The binder covers a surface with two parts: a helical face, built mainly from the target's first helix, and the extended loop that ends the target's chain. The target is a DUF6471 domain-containing protein from Phenylobacterium, possibly a single domain of it, and the binder is a nanobody. Every structure and every change in binding described here comes from computation, not from experiment.

Target: MADAQTTEQVRGLLKAALAERRIDYRELASLLGRMGTPFSEAQVAERIDHGEITGAFFTLCCEAIGAPIIHLDF

Starting nanobody: QVQLVESGGGLVQAGGSLRLSCAASGSISQLFVSGWYRQAPGKQRELVAAINPEGRIKYADSVKGRFTLSRDNAKNTVYLQMNSLKPEDTAVYYCNVAIWRNYWGQGTQVTVSS

Modelled complex:
């Protein structure tokens, strides 16, 4: 089971990335919708503020705001 | 926020050993690529060793066989065991976690005297 500390850290990372780019939940919902993943502002707020943030959702949000996760070849 | 706390640097004679530690906040070292870079005076920062979420490890050619990267998931800590140290290993060593940008520790000086 994913531990609660890890979930809270992922939430904090996502919020920090949004704050750094000055993107609020309304704009994030718009960006996600333009990528083909429709979320309302309310759904984004609920998922980020109160829900479990899956790796897939985290990755999608990072792509939407122009901050894709860095990868190295192994 | 991402916090990386490094320890273990210092002065050592050639042929000696040091163990660097990087304690990461939460489980970020498990979720993202993490590891160590180093920068010698006048040189560009270079990869030393990295581990991915699947547990695969990559080493720079110059350190293979001498350095061992490991991860203790229970302690959220990544270790770099440095054996058979050479003067050319002298550098500031930086802990790294790669998310949407590279996050760095403060750096720890490793000095290898002849």
């Amino acid at each position: 089971m994913a531990d609660a500390q890890t979930t809270e850290q992922v939430r904090g990372l996502l919020k920090a990335a949004l704050a750094e780019r000055r993107i609020d939940y309304r704009e994030l919902a718009s960006l996600l919708g333009r990528m083909g993943t429709p979320f309302s502002e309310a759904q984004v707020a609920e998922r980020i503020d109160h829900g479990e943030i899956t790796g897939a959702f985290f990755t999608l949000c990072c792509e939407a705001i122009g901050a894709p996760i860095i990868h190295l070849d192994f | 926020q991402v916090q990386l706390v490094e320890s273990g640097g210092g002065l050592v004679q050639a042929g000696g050993s040091l163990r660097l530690s990087c304690a990461a906040s939460g489980s970020i070292s498990q979720l993202f690529v993490s590891g160590w870079y180093r920068q010698a005076p006048g040189k560009q920062r270079e990869l030393v060793a990295a581990i991915n979420p699947e547990g695969r490890i990559k080493y720079a050619d110059s350190v293979k066989g001498r350095f061992t990267l490991s991860r203790d998931n229970a302690k959220n800590t990544v270790y770099l065991q440095m054996n058979s140290l050479k003067p050319e290993d002298t550098a500031v060593y930086y802990c790294n976690v790669a998310i949407w940008r590279n996050y760095w520790g403060q750096g720890t000086q490793v000095t290898v005297s002849s």

Residues are numbered sequentially along each chain, not by an antibody scheme. At the start, the nanobody's CDR1 reaches target Thr6 and Gln9 as well as Phe58, Ile69, Leu72 and Phe74. CDR2 gathers around the terminal Phe74, while CDR3 lies between the first helix and target Ile70. Each mutant is compared with the reference, the best design so far, which is initially this one.

## Valine 33 to isoleucine

Problem: What does one extra carbon do in the CDR1 edit Val33Ile?

Solution: The modelled interaction gets stronger. Valine packs against target Leu72 and Phe74; isoleucine keeps both and also reaches His71. It probably fills a little more space along the target's tail while retaining valine's branch next to the backbone. Val33Ile is carried forward in the new reference.

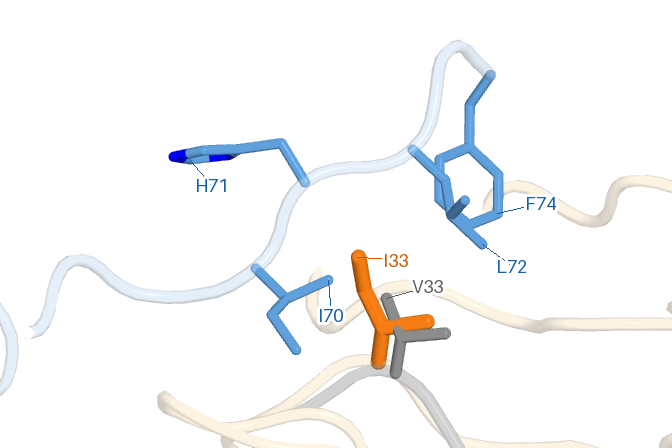
Val33Ile beside target Ile70, His71, Leu72 and Phe74, with the old side chain gray, the new one orange and the target's residues blue. Only one of the repeated predictions is pictured each time, with dashes for its possible hydrogen bonds; the discussion ignores those that don't recur across predictions.

## Tryptophan 100 to phenylalanine

Problem: Can one aromatic residue stand in for another in CDR3, as in Trp100Phe?

Solution: This mutant scores far below the reference in the prediction. Tryptophan rests against target Leu13, Ala17, Phe58, Cys62 and Ala67, a largely nonpolar pocket. With phenylalanine, which has less reach and no polar group, the complex cannot be modelled reliably. An aromatic ring alone seems insufficient, and tryptophan stays.

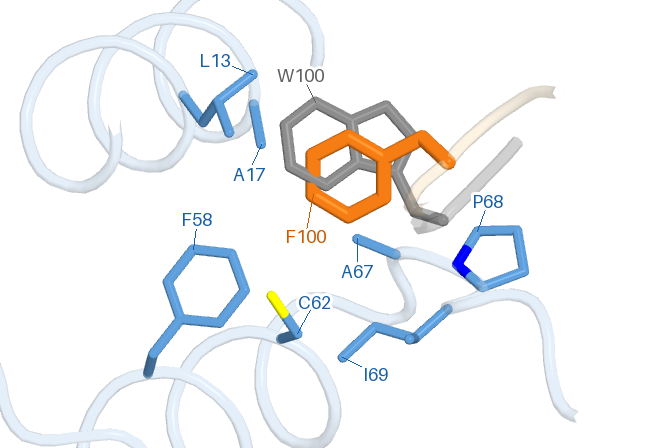
Trp100Phe with target Leu13, Ala17, Phe58, Cys62 and Ala67.

## Glycine 26 to tryptophan

Problem: What happens when Gly26Trp puts the largest side chain at the start of CDR1?

Solution: Computed binding goes down. Glycine only grazes target Gln5 and Gln9, whereas tryptophan packs against Gln9 and Leu13, so the added contact does not explain the result. The loop may depend on glycine's small size or backbone freedom. The edit is dropped.

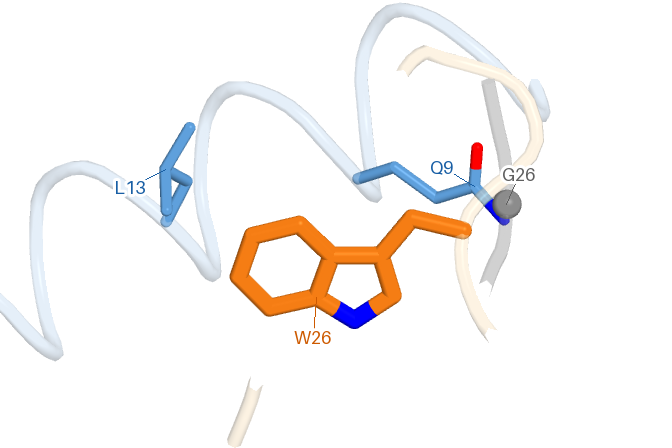
Gly26Trp near target Gln9 and Leu13, with the old binder laid onto the new pose.

## Arginine 101 to asparagine

Problem: How does Arg101Asn, which makes a CDR3 side chain shorter and neutral, affect the complex?

Solution: The modelled interaction gets much weaker. Arginine forms a salt bridge with target Glu20. Asparagine loses it and merely brushes Ile70. The likely cost is the missing charge pair, so the reference keeps arginine.

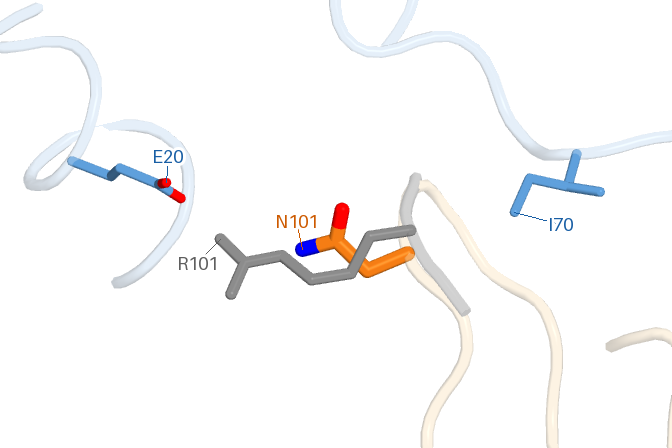
Arg101Asn with target Glu20 and Ile70.

## Asparagine 52 to tyrosine

Problem: What comes of adding an aromatic ring to CDR2 through Asn52Tyr?

Solution: The edit is computed to be highly unfavorable. Asparagine lies against target Phe74, and a second ring might seem a natural partner, but the mutant yields no trustworthy pose. Crowding is a possible cause, since several nanobody side chains already surround Phe74. The reference is unchanged.

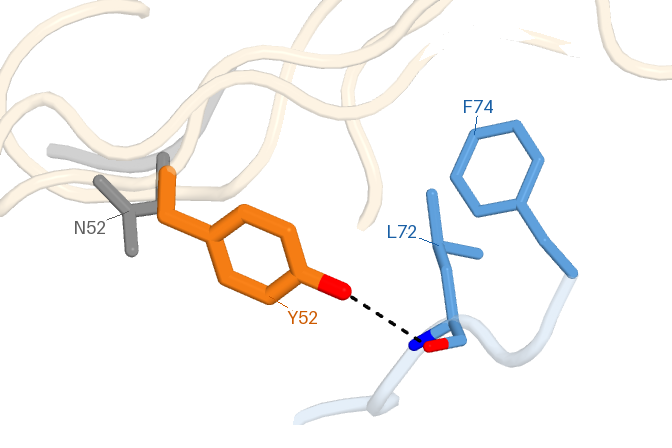
Asn52Tyr beside target Leu72 and Phe74.

## Asparagine 52 to arginine

Problem: How does a flexible, charged side chain fare at the same position, in Asn52Arg?

Solution: Computed binding falls steeply. Arginine could in principle pair with target Asp73, yet asparagine's contact with Phe74 gives way to a complex too uncertain to interpret. Tyrosine and arginine differ chemically but are both large, which suggests limited room. Asparagine remains.

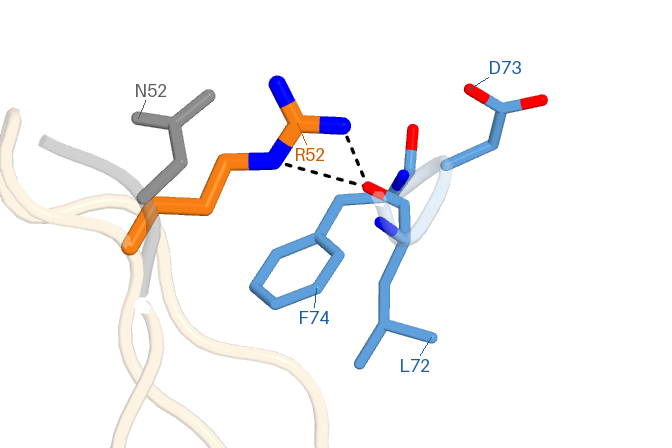
Asn52Arg beside target Leu72, Asp73 and Phe74.

## Tryptophan 100 to tyrosine

Problem: What does a ring bearing a hydroxyl do in CDR3, with Trp100Tyr?

Solution: The modelled interaction gets much stronger. Tyrosine gives up tryptophan's contact with target Cys62, keeps Leu13, Ala17, Phe58 and Ala67, and adds a hydrogen bond to the backbone of Leu13. Phenylalanine differs from it only by that hydroxyl, so the hydrogen bond probably anchors the ring in the pocket. The reference now carries Val33Ile/Trp100Tyr.

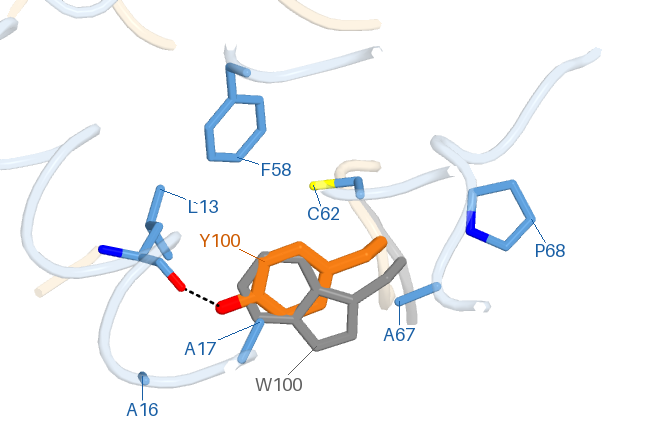
Trp100Tyr with target Leu13, Ala16, Ala17, Phe58, Cys62 and Ala67.

## Arginine 56 to phenylalanine

Problem: Does it matter when Arg56Phe trades a charge in CDR2 for a ring?

Solution: Computed binding stays about level. Both side chains pack against target Phe74, suggesting that this position supplies a surface to lean on and that its charge matters little. With no clear gain, the reference keeps arginine.

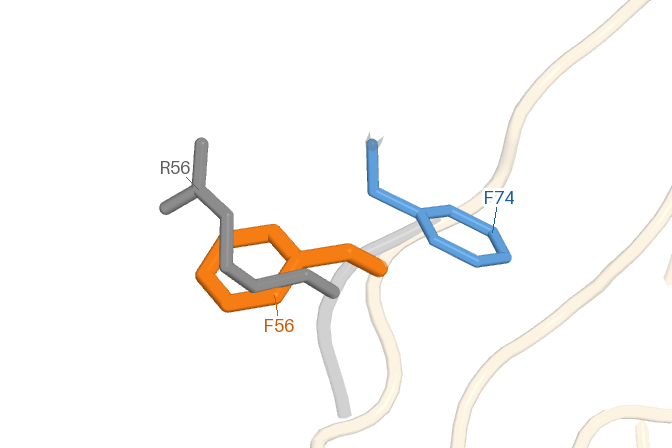
Arg56Phe beside target Phe74.

## Tyrosine 100 to arginine

Problem: What follows when Tyr100Arg places a different hydrogen-bond donor in CDR3?

Solution: The prediction scores this mutant far below the reference. Tyrosine both packs in the pocket and bonds to the backbone of target Leu13; with arginine, no dependable pose emerges. A flexible, charged chain is presumably a poor match for these nonpolar walls. Tyrosine is retained.

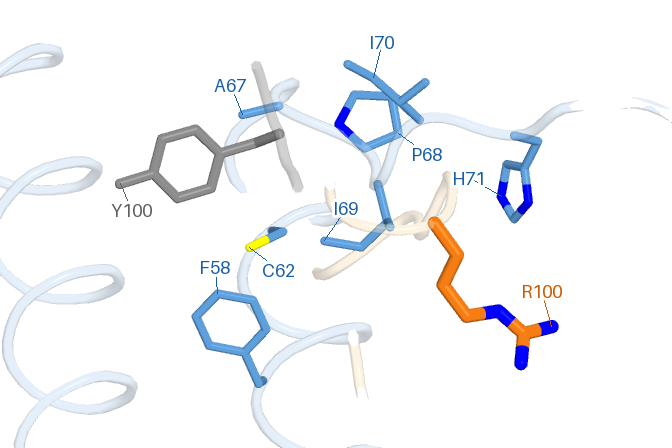
Tyr100Arg near target Phe58, Cys62, Ala67 and Pro68 through His71, with the mutant laid onto the earlier design's pose.

## Asparagine 52 to tyrosine, alongside Tyr100

Problem: Does Asn52Tyr behave differently now that the nanobody has Tyr100?

Solution: It is again computed to be very unfavorable, though this time there is a pose to examine. Tyrosine keeps the contact with target Phe74 and adds a hydrogen bond to the backbone of Leu72. However, nanobody Ile33 and Ala50 lose Phe74, and nanobody Gln1 loses target Gly12. The ring seems to win its bond by disturbing the surrounding fit, and it is not kept.

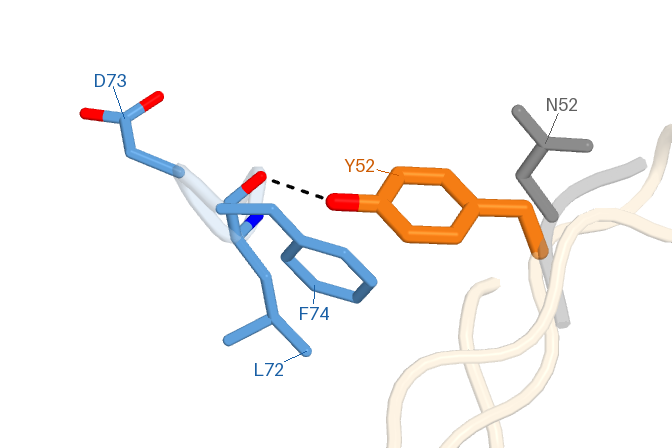
Asn52Tyr with target Leu72, Asp73 and Phe74.

## Asparagine 102 to glycine

Problem: What is the effect of removing a CDR3 side chain with Asn102Gly?

Solution: Computed binding drops sharply, and the mutant's placement is uncertain. Asparagine makes only glancing contact with target Ile70, too little to explain this. Glycine may loosen the loop that positions Tyr100 and Arg101. Asparagine stays.

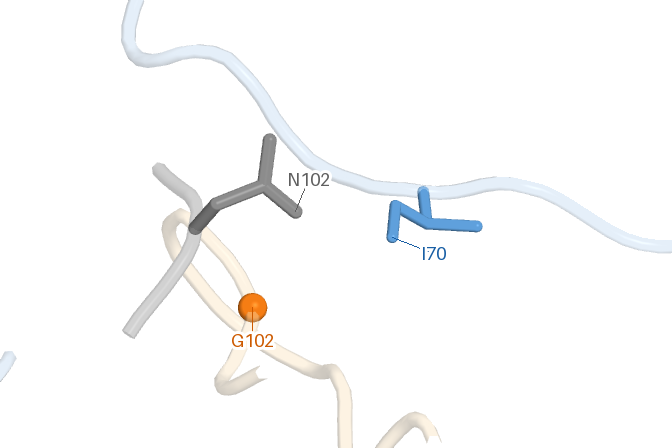
Asn102Gly near target Ile70.

## Arginine 101 to tyrosine

Problem: How does a large, neutral side chain serve in CDR3, as in Arg101Tyr?

Solution: The modelled interaction becomes far weaker. Tyrosine cannot reproduce arginine's salt bridge to target Glu20, and no convincing complex is found. Both neutral replacements, small and large, now point to the positive charge as the likely requirement. Arginine is kept.

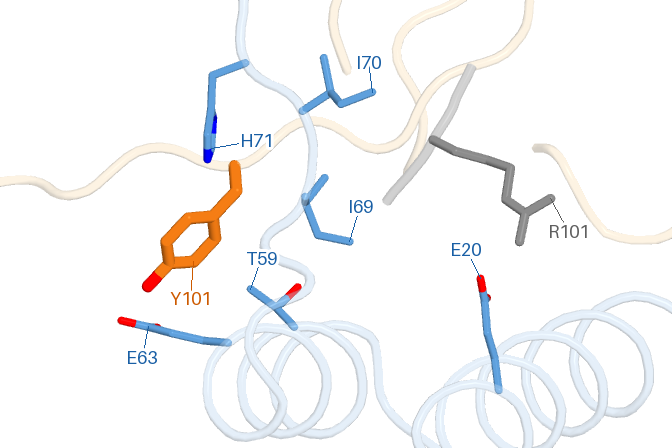
Arg101Tyr near target Glu20, Thr59, Glu63 and Ile69 through His71, with the mutant laid onto the earlier design's pose.

## Glycine 26 to glutamine

Problem: What does a slender, polar side chain do in CDR1, with Gly26Gln?

Solution: This mutant scores below the reference in the model. Glycine lightly touches target Gln5, Thr6 and Gln9, while glutamine packs against Gln9. Meanwhile, nanobody Gln1 and Ser25 lose their backbone hydrogen bonds to Gln9, and Gln1 leaves target Gly12. Glycine probably lets its neighbors settle against the helix, and it remains.

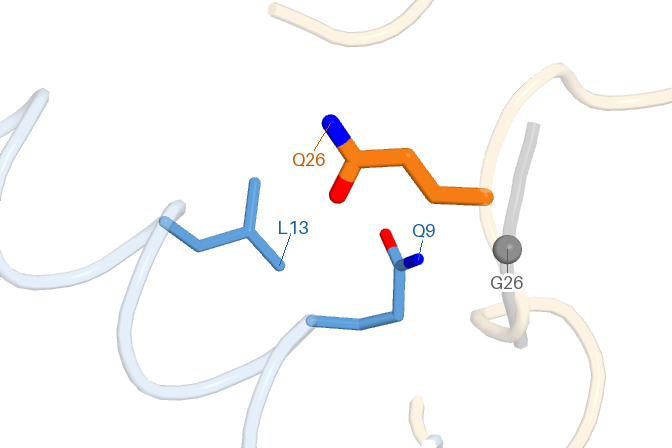
Gly26Gln near target Gln9 and Leu13, with the old binder laid onto the new pose.

## Isoleucine 51 to methionine

Problem: What changes when Ile51Met swaps one nonpolar CDR2 residue for another?

Solution: The modelled interaction is essentially unchanged. Either residue only skims target Phe74, so the position appears to contribute little directly. The reference stands.

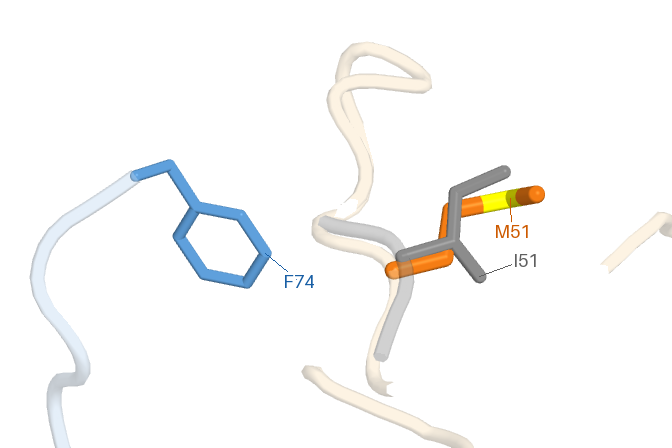
Ile51Met near target Phe74.

## Isoleucine 33 to leucine

Problem: Are two isomers interchangeable in CDR1, as Ile33Leu tests?

Solution: Computed binding goes down a long way. Isoleucine fits against target His71, Leu72 and Phe74, but the leucine mutant cannot be placed with confidence. Valine and isoleucine both branch at the first side-chain carbon and leucine one carbon later, so shape probably matters more than volume. Isoleucine stays.

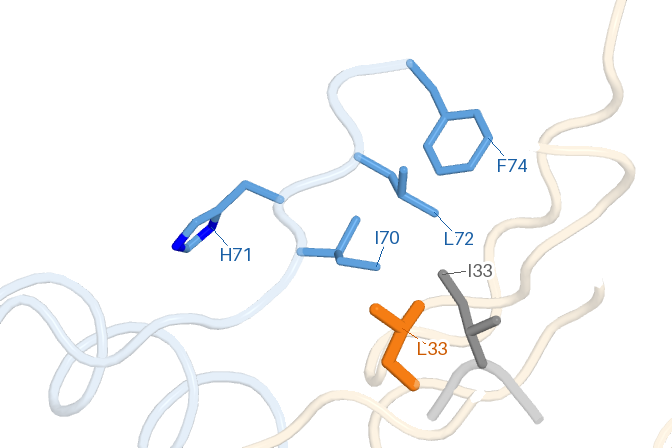
Ile33Leu beside target Ile70, His71, Leu72 and Phe74.

## Alanine 50 to aspartate

Problem: What happens when Ala50Asp introduces a negative charge into CDR2?

Solution: The edit is computed to be strongly unfavorable. Alanine's methyl group sits against target Phe74, whereas aspartate leaves the pose unresolved. A larger, charged group is probably costly to bury beside that ring, and alanine is retained.

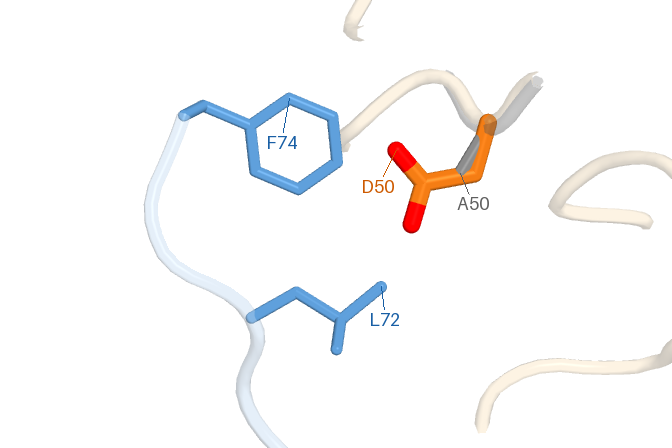
Ala50Asp near target Leu72 and Phe74, with the mutant laid onto the earlier design's pose.

## What the target asks of a binder

The best design overall is Val33Ile/Trp100Tyr. It has a confidently modelled interface and scores far above the starting nanobody in the prediction.

Final nanobody: QVQLVESGGGLVQAGGSLRLSCAASGSISQLFISGWYRQAPGKQRELVAAINPEGRIKYADSVKGRFTLSRDNAKNTVYLQMNSLKPEDTAVYYCNVAIYRNYWGQGTQVTVSS

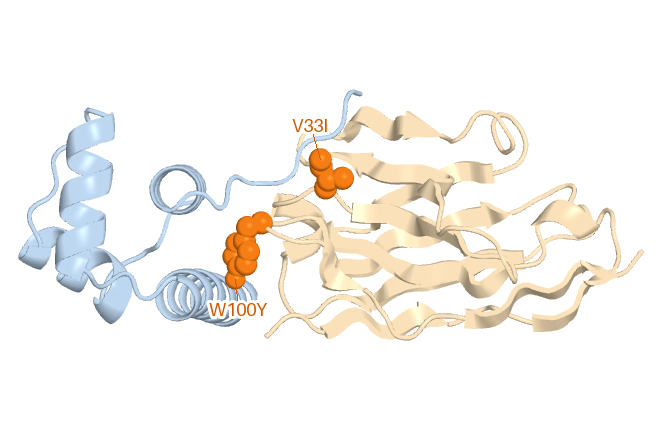
The whole final complex, with the target pale blue, the binder pale orange and the side chains changed by Val33Ile/Trp100Tyr as orange spheres.

In CDR3, the predictions favor tyrosine at 100, whose ring packs among target Leu13, Ala17, Phe58 and Ala67 while its hydroxyl bonds to the Leu13 backbone. They also favor arginine at 101, opposite target Glu20, and asparagine over glycine at 102. Nanobody Ile99 pairs backbone to backbone with target Ile70 and Phe32 packs on target Phe58 and Ile69, though neither is tested by an edit.

Along the target's tail, the predictions favor isoleucine at 33, with compact residues, Ala50 and Asn52, around target Phe74. Positions 51 and 56 each tolerate the one replacement tried. At the first helix, glycine is preferred at 26, where neighboring residues hydrogen-bond to target Gln9.

The models argue against bulk at 26 or 52, leucine at 33, aspartate at 50, phenylalanine or arginine at 100, and loss of the charge at 101. On this surface, they favor a new contact when it leaves the surrounding fit intact.